# An antibody Fv against a Ruminococcus conserved domain protein

The starting design was an antibody Fv that sat against the C-terminal strand and tail of a conserved domain protein from Ruminococcus. All structures and outcomes described here were computed, not measured.

Target sequence: MYKIIRAVCCYFPNRKECFKTAIEKILAESENYYIKACYERAELYSKADGRCITTVGDHYGDPSDALIDKNERFCVTVGCGYIVYLLRPPFEPYTYGNETARWYEGGRSADHTHYIEKVRQLSDDTIELTDENGNIDIIEIFA

Starting Fv: VH: EVQLQQSGTVLARPGTSVKMSCKASGYTFAEYAIHWVKQRPGQGLEWIGSIRPLLGITNYKQKFKGKAKLTAVTSASTAYMEVNSLTNEDSAVYYCTRAYGGVIPDYWGQGTLVTVSA VL: DIQMTQTTSSLSASLGDRVTIGCRASQDILIVLNWYQQKPDGAVRLLIYYASRLHSGVPSRFSGSGSGTHFSLTISNLEQEDIGTYFCHQSLKSPHTFGSGTKLEIK

Predicted complex (target, then binder):
């Protein structure tokens, strides 16, 4: 039941524009970048000029957490599953269902639908995902 | 039921190439990485590399970069490994295995025996 | 590269025995340690993942423990079908690496 409800939520996205008056939450920060939540979307910003570079995720509900690789090779956003976005120009906007050499995703299918609350980096090559029930998955990063 | 069916035994001459296959069934192929592992006769297991089938992104152990080439055809649920410039050191059993997120190889193929001899 | 060391290369035991196979990592690998059994015919299967989690379909007489750099696999109530070679494996960091294996024989 719980897993089915989460899968249905991921399947019917609610999309909104992010406006300056909206409440914005910083999910992660690195030397050169930071990630803000804007409703369902996660947006990557440059610290040099404060400008939005691109959308790096869409979680069909508020993103729960994010990280930026310590060497800035990629970032990860979580909520309805996880999205790994590679931090290499050109920065194309994330779009669901169109995995490219710029990003890939998981935890959004019938076999692995998870509402992920937390993400942290374990090594250069691996991250840890924690769902609402405290269950963990450890994922290899291909960057 | 998860199954990985590998192609049959190969007898090859030095300097040639071999391409072996790993056909998956019983799960959604694109959701799992495929890893390849080498085992020389009477020896242990050595990781070669991995491929994420949907994106075609690969990760190789350094000694196998340029030596092994990993590919996948998602529509056929099949991963491939090509080993080039064969020498006696390449005589081994080669396994494929799947791993969710690339961290836990949980189901293994039966292995492909490659024998290189003049 | 992270080296995985299994000091015992072979081990002989009797049916019903309790055996423990050790594995040591050259660096901290947290709990990202898997145990595999290779049967004499070459078939390989996962036994334990995340150091201590029993894989689906594996008998409960198999158990794993440890974290960081020291790990062990325990087989209680040894059965004839447990003949084979046991490998530890880390996948925290690339390249992924296996221990050299511990061959288990039944007296």
């Amino acid at each position: 039941m719980y897993k089915i409800i989460r899968a249905v939520c991921c399947y019917f996205p609610n999309r909104k524009e992010c406006f300056k008056t909206a409440i914005e939450k910083i999910l992660a920060e690195s030397e050169n970048y930071y990630i803000k939540a804007c409703y369902e979307r996660a947006e990557l910003y440059s610290k040099a000029d404060g400008r939005c570079i691109t959308t790096v995720g869409d979680h069909y509900g508020d993103p729960s957490d994010a990280l930026i690789d310590k060497n800035e090779r990629f970032c990860v956003t979580v909520g309805c599953g996880y999205i790994v976005y590679l931090l290499r120009p050109p920065f194309e906007p994330y779009t669901y269902g169109n995995e490219t050499a710029r990003w890939y995703e998981g935890g959004r299918s019938a076999d692995h639908t998870h509402y992920i609350e937390k993400v942290r980096q374990l090594s250069d090559d691996t991250i840890e995902l924690t769902d609402e029930n405290g269950n963990i998955d450890i994922i290899e990063i291909f960057a | 039921e998860v199954q990985l069916q590998q192609s049959g035994t190969v007898l090859a001459r030095p300097g040639t190439s071999v391409k072996m296959s790993c056909k998956a069934s019983g799960y959604t192929f694109a959701e799992y990485a495929i890893h390849w592992v080498k085992q020389r006769p009477g020896q242990g297991l050595e990781w070669i590399g991995s491929i994420r089938p949907l994106l075609g992104i690969t990760n190789y152990k350094q000694k196998f970069k340029g030596k092994a080439k990993l590919t996948a055809v998602t529509s056929a649920s099949t991963a491939y490994m090509e080993v080039n410039s064969l020498t006696n050191e390449d005589s081994a059993v080669y396994y494929c295995t799947r791993a969710y997120g690339g961290v836990i190889p949980d189901y293994w193929g039966q292995g492909t025996l490659v024998t290189v001899s003049a | 590269d992270i080296q995985m060391t299994q000091t015992t290369s072979s081990l002989s035991a009797s049916l019903g025995d309790r055996v423990t196979i050790g594995c040591r990592a050259s660096q901290d690998i947290l709990i990202v340690l898997n145990w595999y059994q290779q049967k004499p015919d070459g078939a390989v299967r996962l036994l334990i993942y995340y150091a201590s989690r029993l894989h689906s379909g594996v008998p409960s007489r198999f158990s794993g423990s440890g974290s960081g750099t020291h790990f062990s696999l325990t087989i209680s109530n040894l059965e004839q079908e447990d003949i084979g070679t046991y490998f530890c494996h880390q996948s925290l960091k690339s390249p992924h690496t296996f221990g050299s294996g511990t061959k288990l024989e039944i007296k």

Numbering is sequential along each chain, and antibody residues are marked heavy or light. At the centre of the interface, heavy G101 made a backbone-to-backbone hydrogen bond with target E140, while heavy V103 lay across target I138, I139 and E140. Heavy CDR2 covered target Y104 and F142. The light chain met target I138 through V32 and Y50, and its CDR3 reached target L122, S123 and D125. Each variant was compared with its parent, the best design up to that point.

## Heavy G101→H

With heavy G101→H, the predicted hold on the target became far looser. The glycine had paired its backbone with that of target E140, whereas the variant could not be placed with confidence. A histidine ring may have been hard to accommodate so close to the strand in this parent.

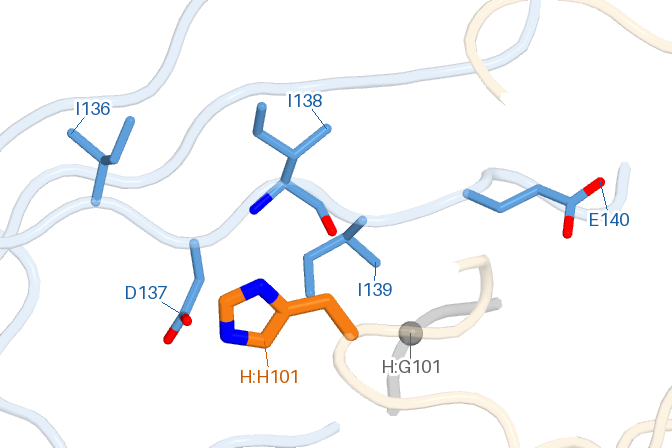
Heavy G101→H laid onto the parent's pose, with the old side chain gray, the new one orange and target I136 through E140 blue. The close-ups each come from a single predicted structure, whose polar contacts are dashed; the text goes by what most predictions agree on, which may be fewer bonds.

## Heavy G102→A

The modelled interface for heavy G102→A ranked far below the parent's. This glycine had only grazed target E140, yet adding a methyl group left no reliable pose. So slight a contact does not explain the loss; the loop may have needed glycine's small size or backbone freedom.

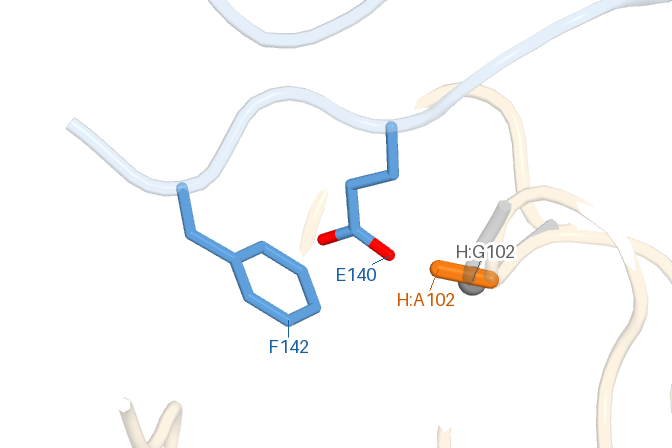
Heavy G102→A beside target E140 and F142.

## Heavy I51→V

Heavy I51→V roughly matched the parent in the predictions and was not kept. The isoleucine had brushed target F142, and the valine made no consistent contact. Heavy T28 gained a hydrogen bond to target D111, while heavy S50, light L92 and light S94 lost contacts with target F142, L122 and D125, respectively. The missing methyl group apparently mattered little overall.

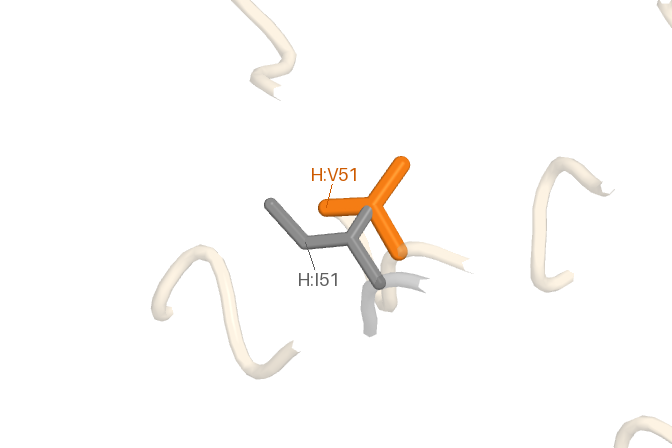
Heavy I51→V, with no target residue near enough to be drawn.

## Heavy N59→G/G102→L

For heavy N59→G/G102→L, binding was expected to fall sharply. Heavy N59 had hydrogen-bonded to target E140 and rested against F142, and heavy G102 had lain just within reach of target E140. No dependable pose emerged. The earlier alanine result made the leucine a suspect, but the two substitutions were not separated.

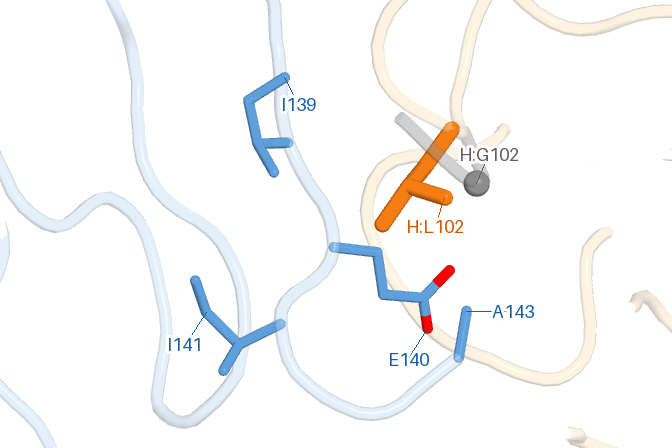
Heavy G102→L near target I139, E140, I141 and A143.

## Heavy L55→K

Heavy L55→K greatly loosened the computed hold. Leucine had packed against target T100 and Y104, and with lysine the placement of the Fv became uncertain. A flexible, charged side chain was probably a poor replacement for a branched hydrocarbon beside the tyrosine ring.

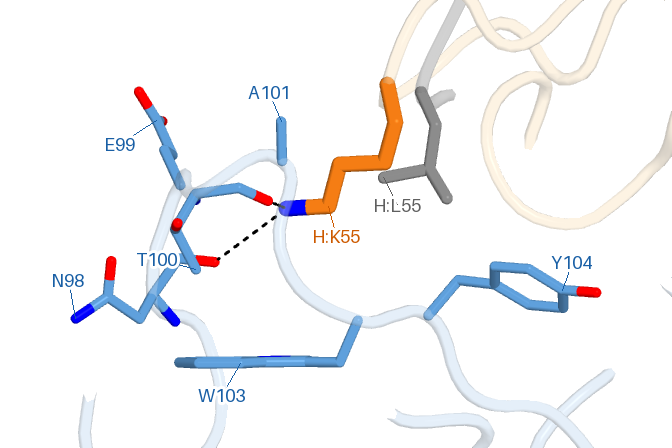
Heavy L55→K near target E99, T100, A101 and Y104.

## Light Y50→P

The predicted interface for light Y50→P was far worse than the parent's. The tyrosine had both leaned on target I138 and hydrogen-bonded to its backbone, and the variant had no trustworthy pose. Proline offers neither the aromatic surface nor the hydroxyl, and it may also have distorted the loop.

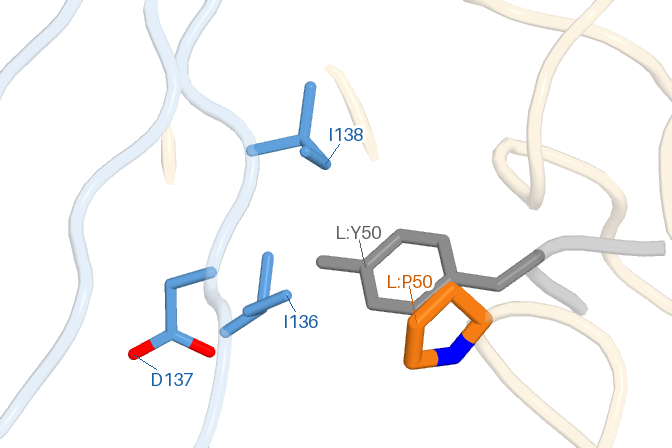
Light Y50→P beside target I136, D137 and I138.

## Heavy L54→Y/V103→L

Heavy L54→Y/V103→L was predicted to underperform the parent by a wide margin. Heavy L54 had touched target E99, and heavy V103 had sat on the central strand. With both enlarged, the Fv found no convincing seat. Crowding at the strand was plausible, although either substitution could have been responsible.

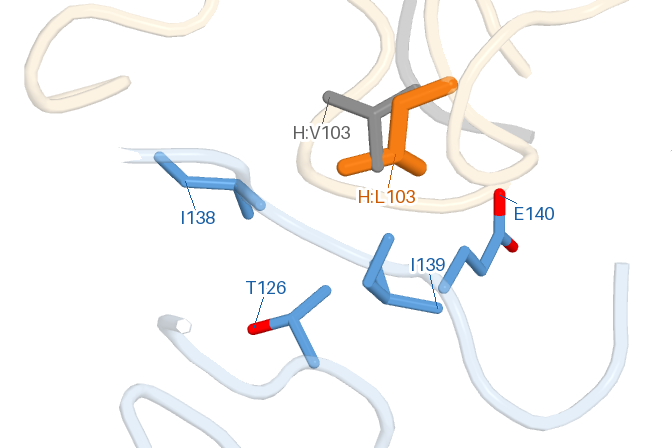
Heavy V103→L near target T126, I138, I139 and E140.

## Heavy Y100→V

With heavy Y100→V, binding was expected to drop steeply. The tyrosine had lain against target H112, and the variant's position could not be established. A short, β-branched valine probably could not reproduce the reach or flat packing surface of the ring.

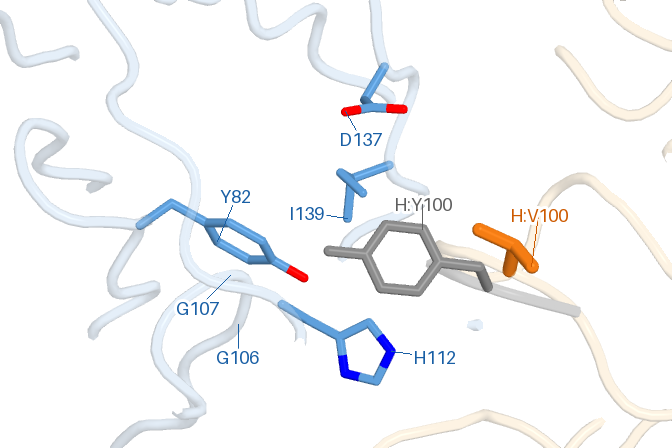
Heavy Y100→V among target Y82, H112, D137 and I139.

## Heavy S50→G

Heavy S50→G tightened the predicted hold, and this variant became the parent. Serine had packed against target F142, whereas glycine only skimmed A143, and the pose shifted. Heavy H35 now hydrogen-bonded to the backbone of target A143, and heavy R52 to the backbones of target E140 and I141. In exchange, heavy N59 lost its packing with target F142, as did light L92 and K93 with target S123. Removing the side chain seemed to let the target's tail settle where other residues could bond to it.

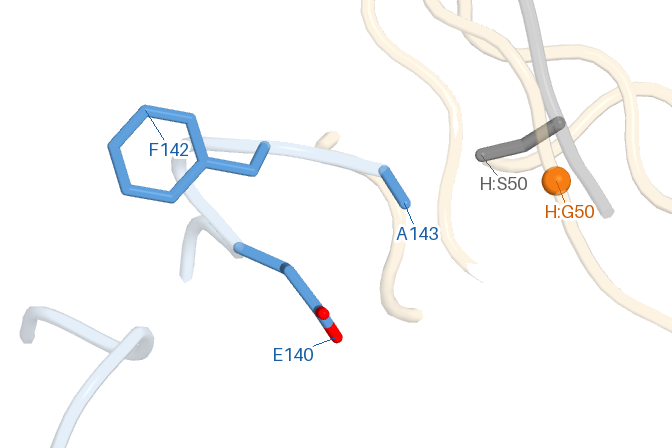
Heavy S50→G beside target E140, F142 and A143.

## Light S91→Y

The computed interface for light S91→Y ranked far beneath the new parent's. Serine had made only glancing contact with target E140, and tyrosine gave no credible pose. There may have been no room for a ring, though the contacts alone did not show why.

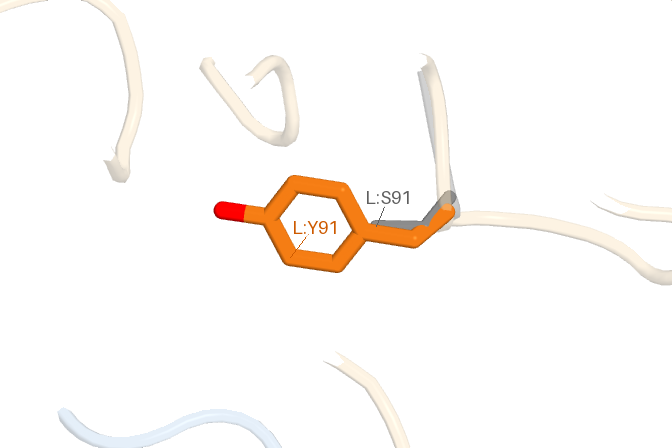
Light S91→Y, with no target residue close enough to appear.

## Light S94→R

Light S94→R was predicted to outperform the parent and was carried forward. The serine, which had bonded through its backbone to target D125 at the start, had no stable contact in this parent. Arginine formed salt bridges with both target D125 and E140, a pair of carboxylates well suited to its broad, positive guanidinium group. Farther away, heavy E31 gained packing with target G106 and a hydrogen bond to the backbone of G107.

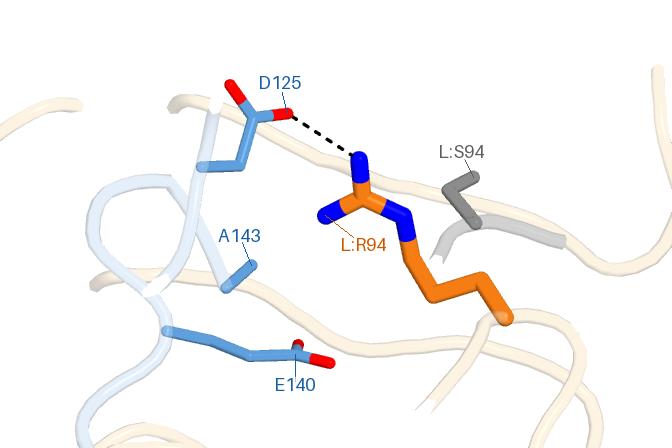
Light S94→R with target D125, E140 and A143.

## Light R94→K

With light R94→K, binding was expected to stay about level, so arginine remained. Lysine kept the salt bridge to target E140 but not the one to D125, and heavy H35 lost its bond to target A143. A positive charge reaching target E140 therefore seemed to supply most of the benefit.

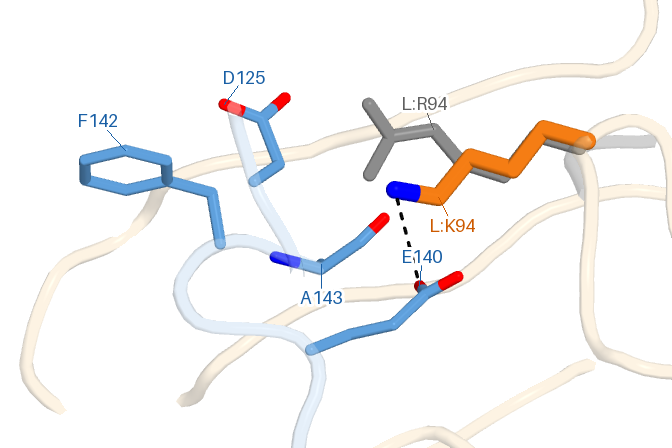
Light R94→K with target D125, E140, F142 and A143.

## Heavy R52→F/G101→N

Heavy R52→F/G101→N gave a tighter modelled hold and became the parent. Phenylalanine gave up arginine's hydrogen bonds to the target backbone and packed against the aromatic target residues Y104 and F142. Asparagine preserved the backbone pairing with target E140, adding packing against I139 and a hydrogen bond to the backbone of I138.

The pose shifted too. Heavy A33 met target F142, and light L30 and I31 met target L122 and I138, respectively, while heavy E31 let go of target G106 and G107, and heavy H35 of target A143. Neither substitution could be credited alone, but heavy position 101 evidently could accept a side chain in this setting.

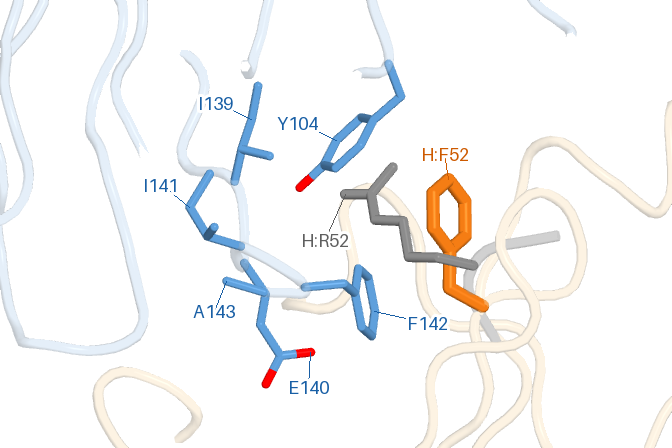
Heavy R52→F near target Y104 and I139 through A143.

## Heavy N101→D

The predicted interface for heavy N101→D was much poorer than the parent's, with no secure pose. Aspartate resembles asparagine in shape, but its side chain cannot donate a hydrogen bond to the backbone of target I138. It also brought negative charge near target D137 and E140, which may have been the greater problem.

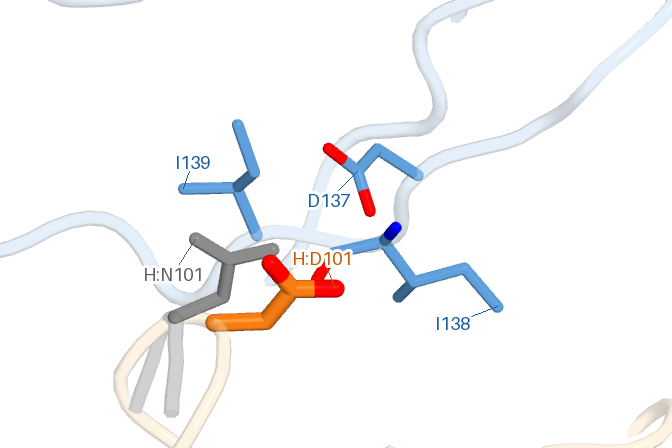
Heavy N101→D laid onto the parent's pose beside target D137, I138 and I139.

## Heavy A33→I

Heavy A33→I outperformed the parent in the predictions and was kept. Both side chains touched target F142, but isoleucine offered more hydrophobic surface. Heavy I57 gained packing with target A143, and heavy N59 regained it with target F142. A closer fit around the tail probably outweighed the loss of the hydrogen bond from heavy N101 to target I138.

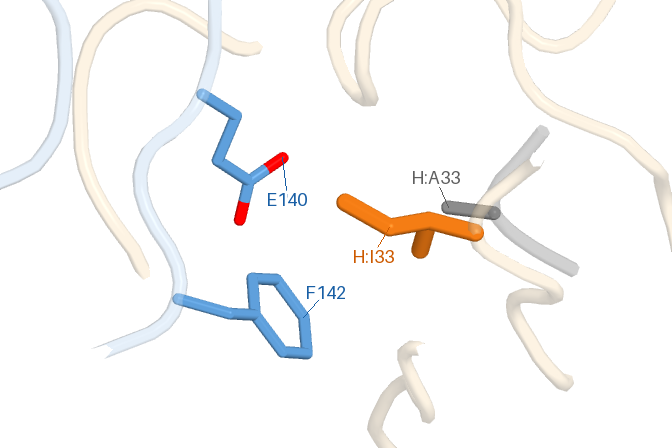
Heavy A33→I beside target E140 and F142.

## Heavy N101→M

For heavy N101→M, binding was expected to remain about the same, and asparagine was retained. Methionine kept the backbone bond with target E140 and the packing against I139, and it also reached target D137. This suggested that the amide was dispensable, and that size alone had not caused the histidine and aspartate results.

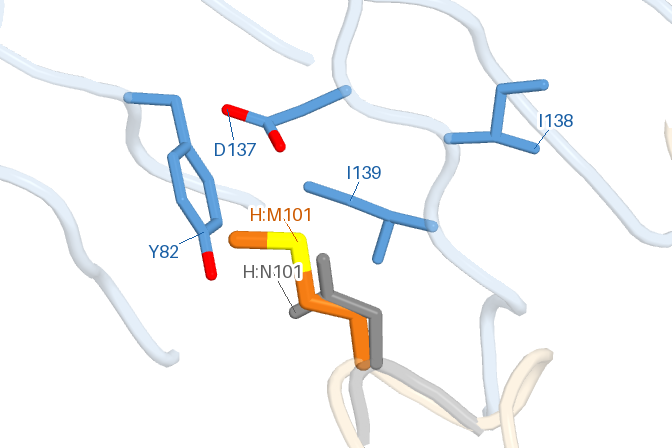
Heavy N101→M near target Y82, D137, I138 and I139.

## Heavy A33→I/S50→G/R52→F/G101→N with light S94→R

The best design carried these five substitutions. Its interface was predicted with confidence and ranked far above that of the starting Fv.

Final Fv: VH: EVQLQQSGTVLARPGTSVKMSCKASGYTFAEYIIHWVKQRPGQGLEWIGGIFPLLGITNYKQKFKGKAKLTAVTSASTAYMEVNSLTNEDSAVYYCTRAYNGVIPDYWGQGTLVTVSA VL: DIQMTQTTSSLSASLGDRVTIGCRASQDILIVLNWYQQKPDGAVRLLIYYASRLHSGVPSRFSGSGSGTHFSLTISNLEQEDIGTYFCHQSLKRPHTFGSGTKLEIK

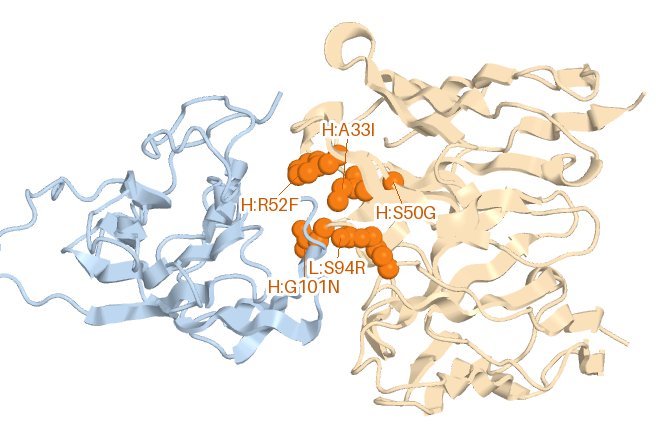
The final complex, with the target pale blue, the Fv pale orange and the side chains that differ from the start as orange spheres.

The predictions favored a largely hydrophobic seat for target F142 and Y104, built from heavy I33, F52, L55 and I57, with glycine at heavy 50 apparently leaving room for the tail. Along the strand, they favored backbone pairing between heavy 101 and target E140, with a neutral, flexible side chain such as asparagine or methionine against target I139. Heavy V103 and light I31, V32 and Y50 covered target I138. At light 94, they preferred arginine or lysine within reach of target E140.

They disfavored aspartate at heavy 101, and histidine there at least in the starting design, along with lysine at heavy 55 and the replacements tried for the tyrosines at heavy 100 and light 50. They also argued against added bulk at heavy 102 and light 91, where small residues seemed to matter despite hardly touching the target.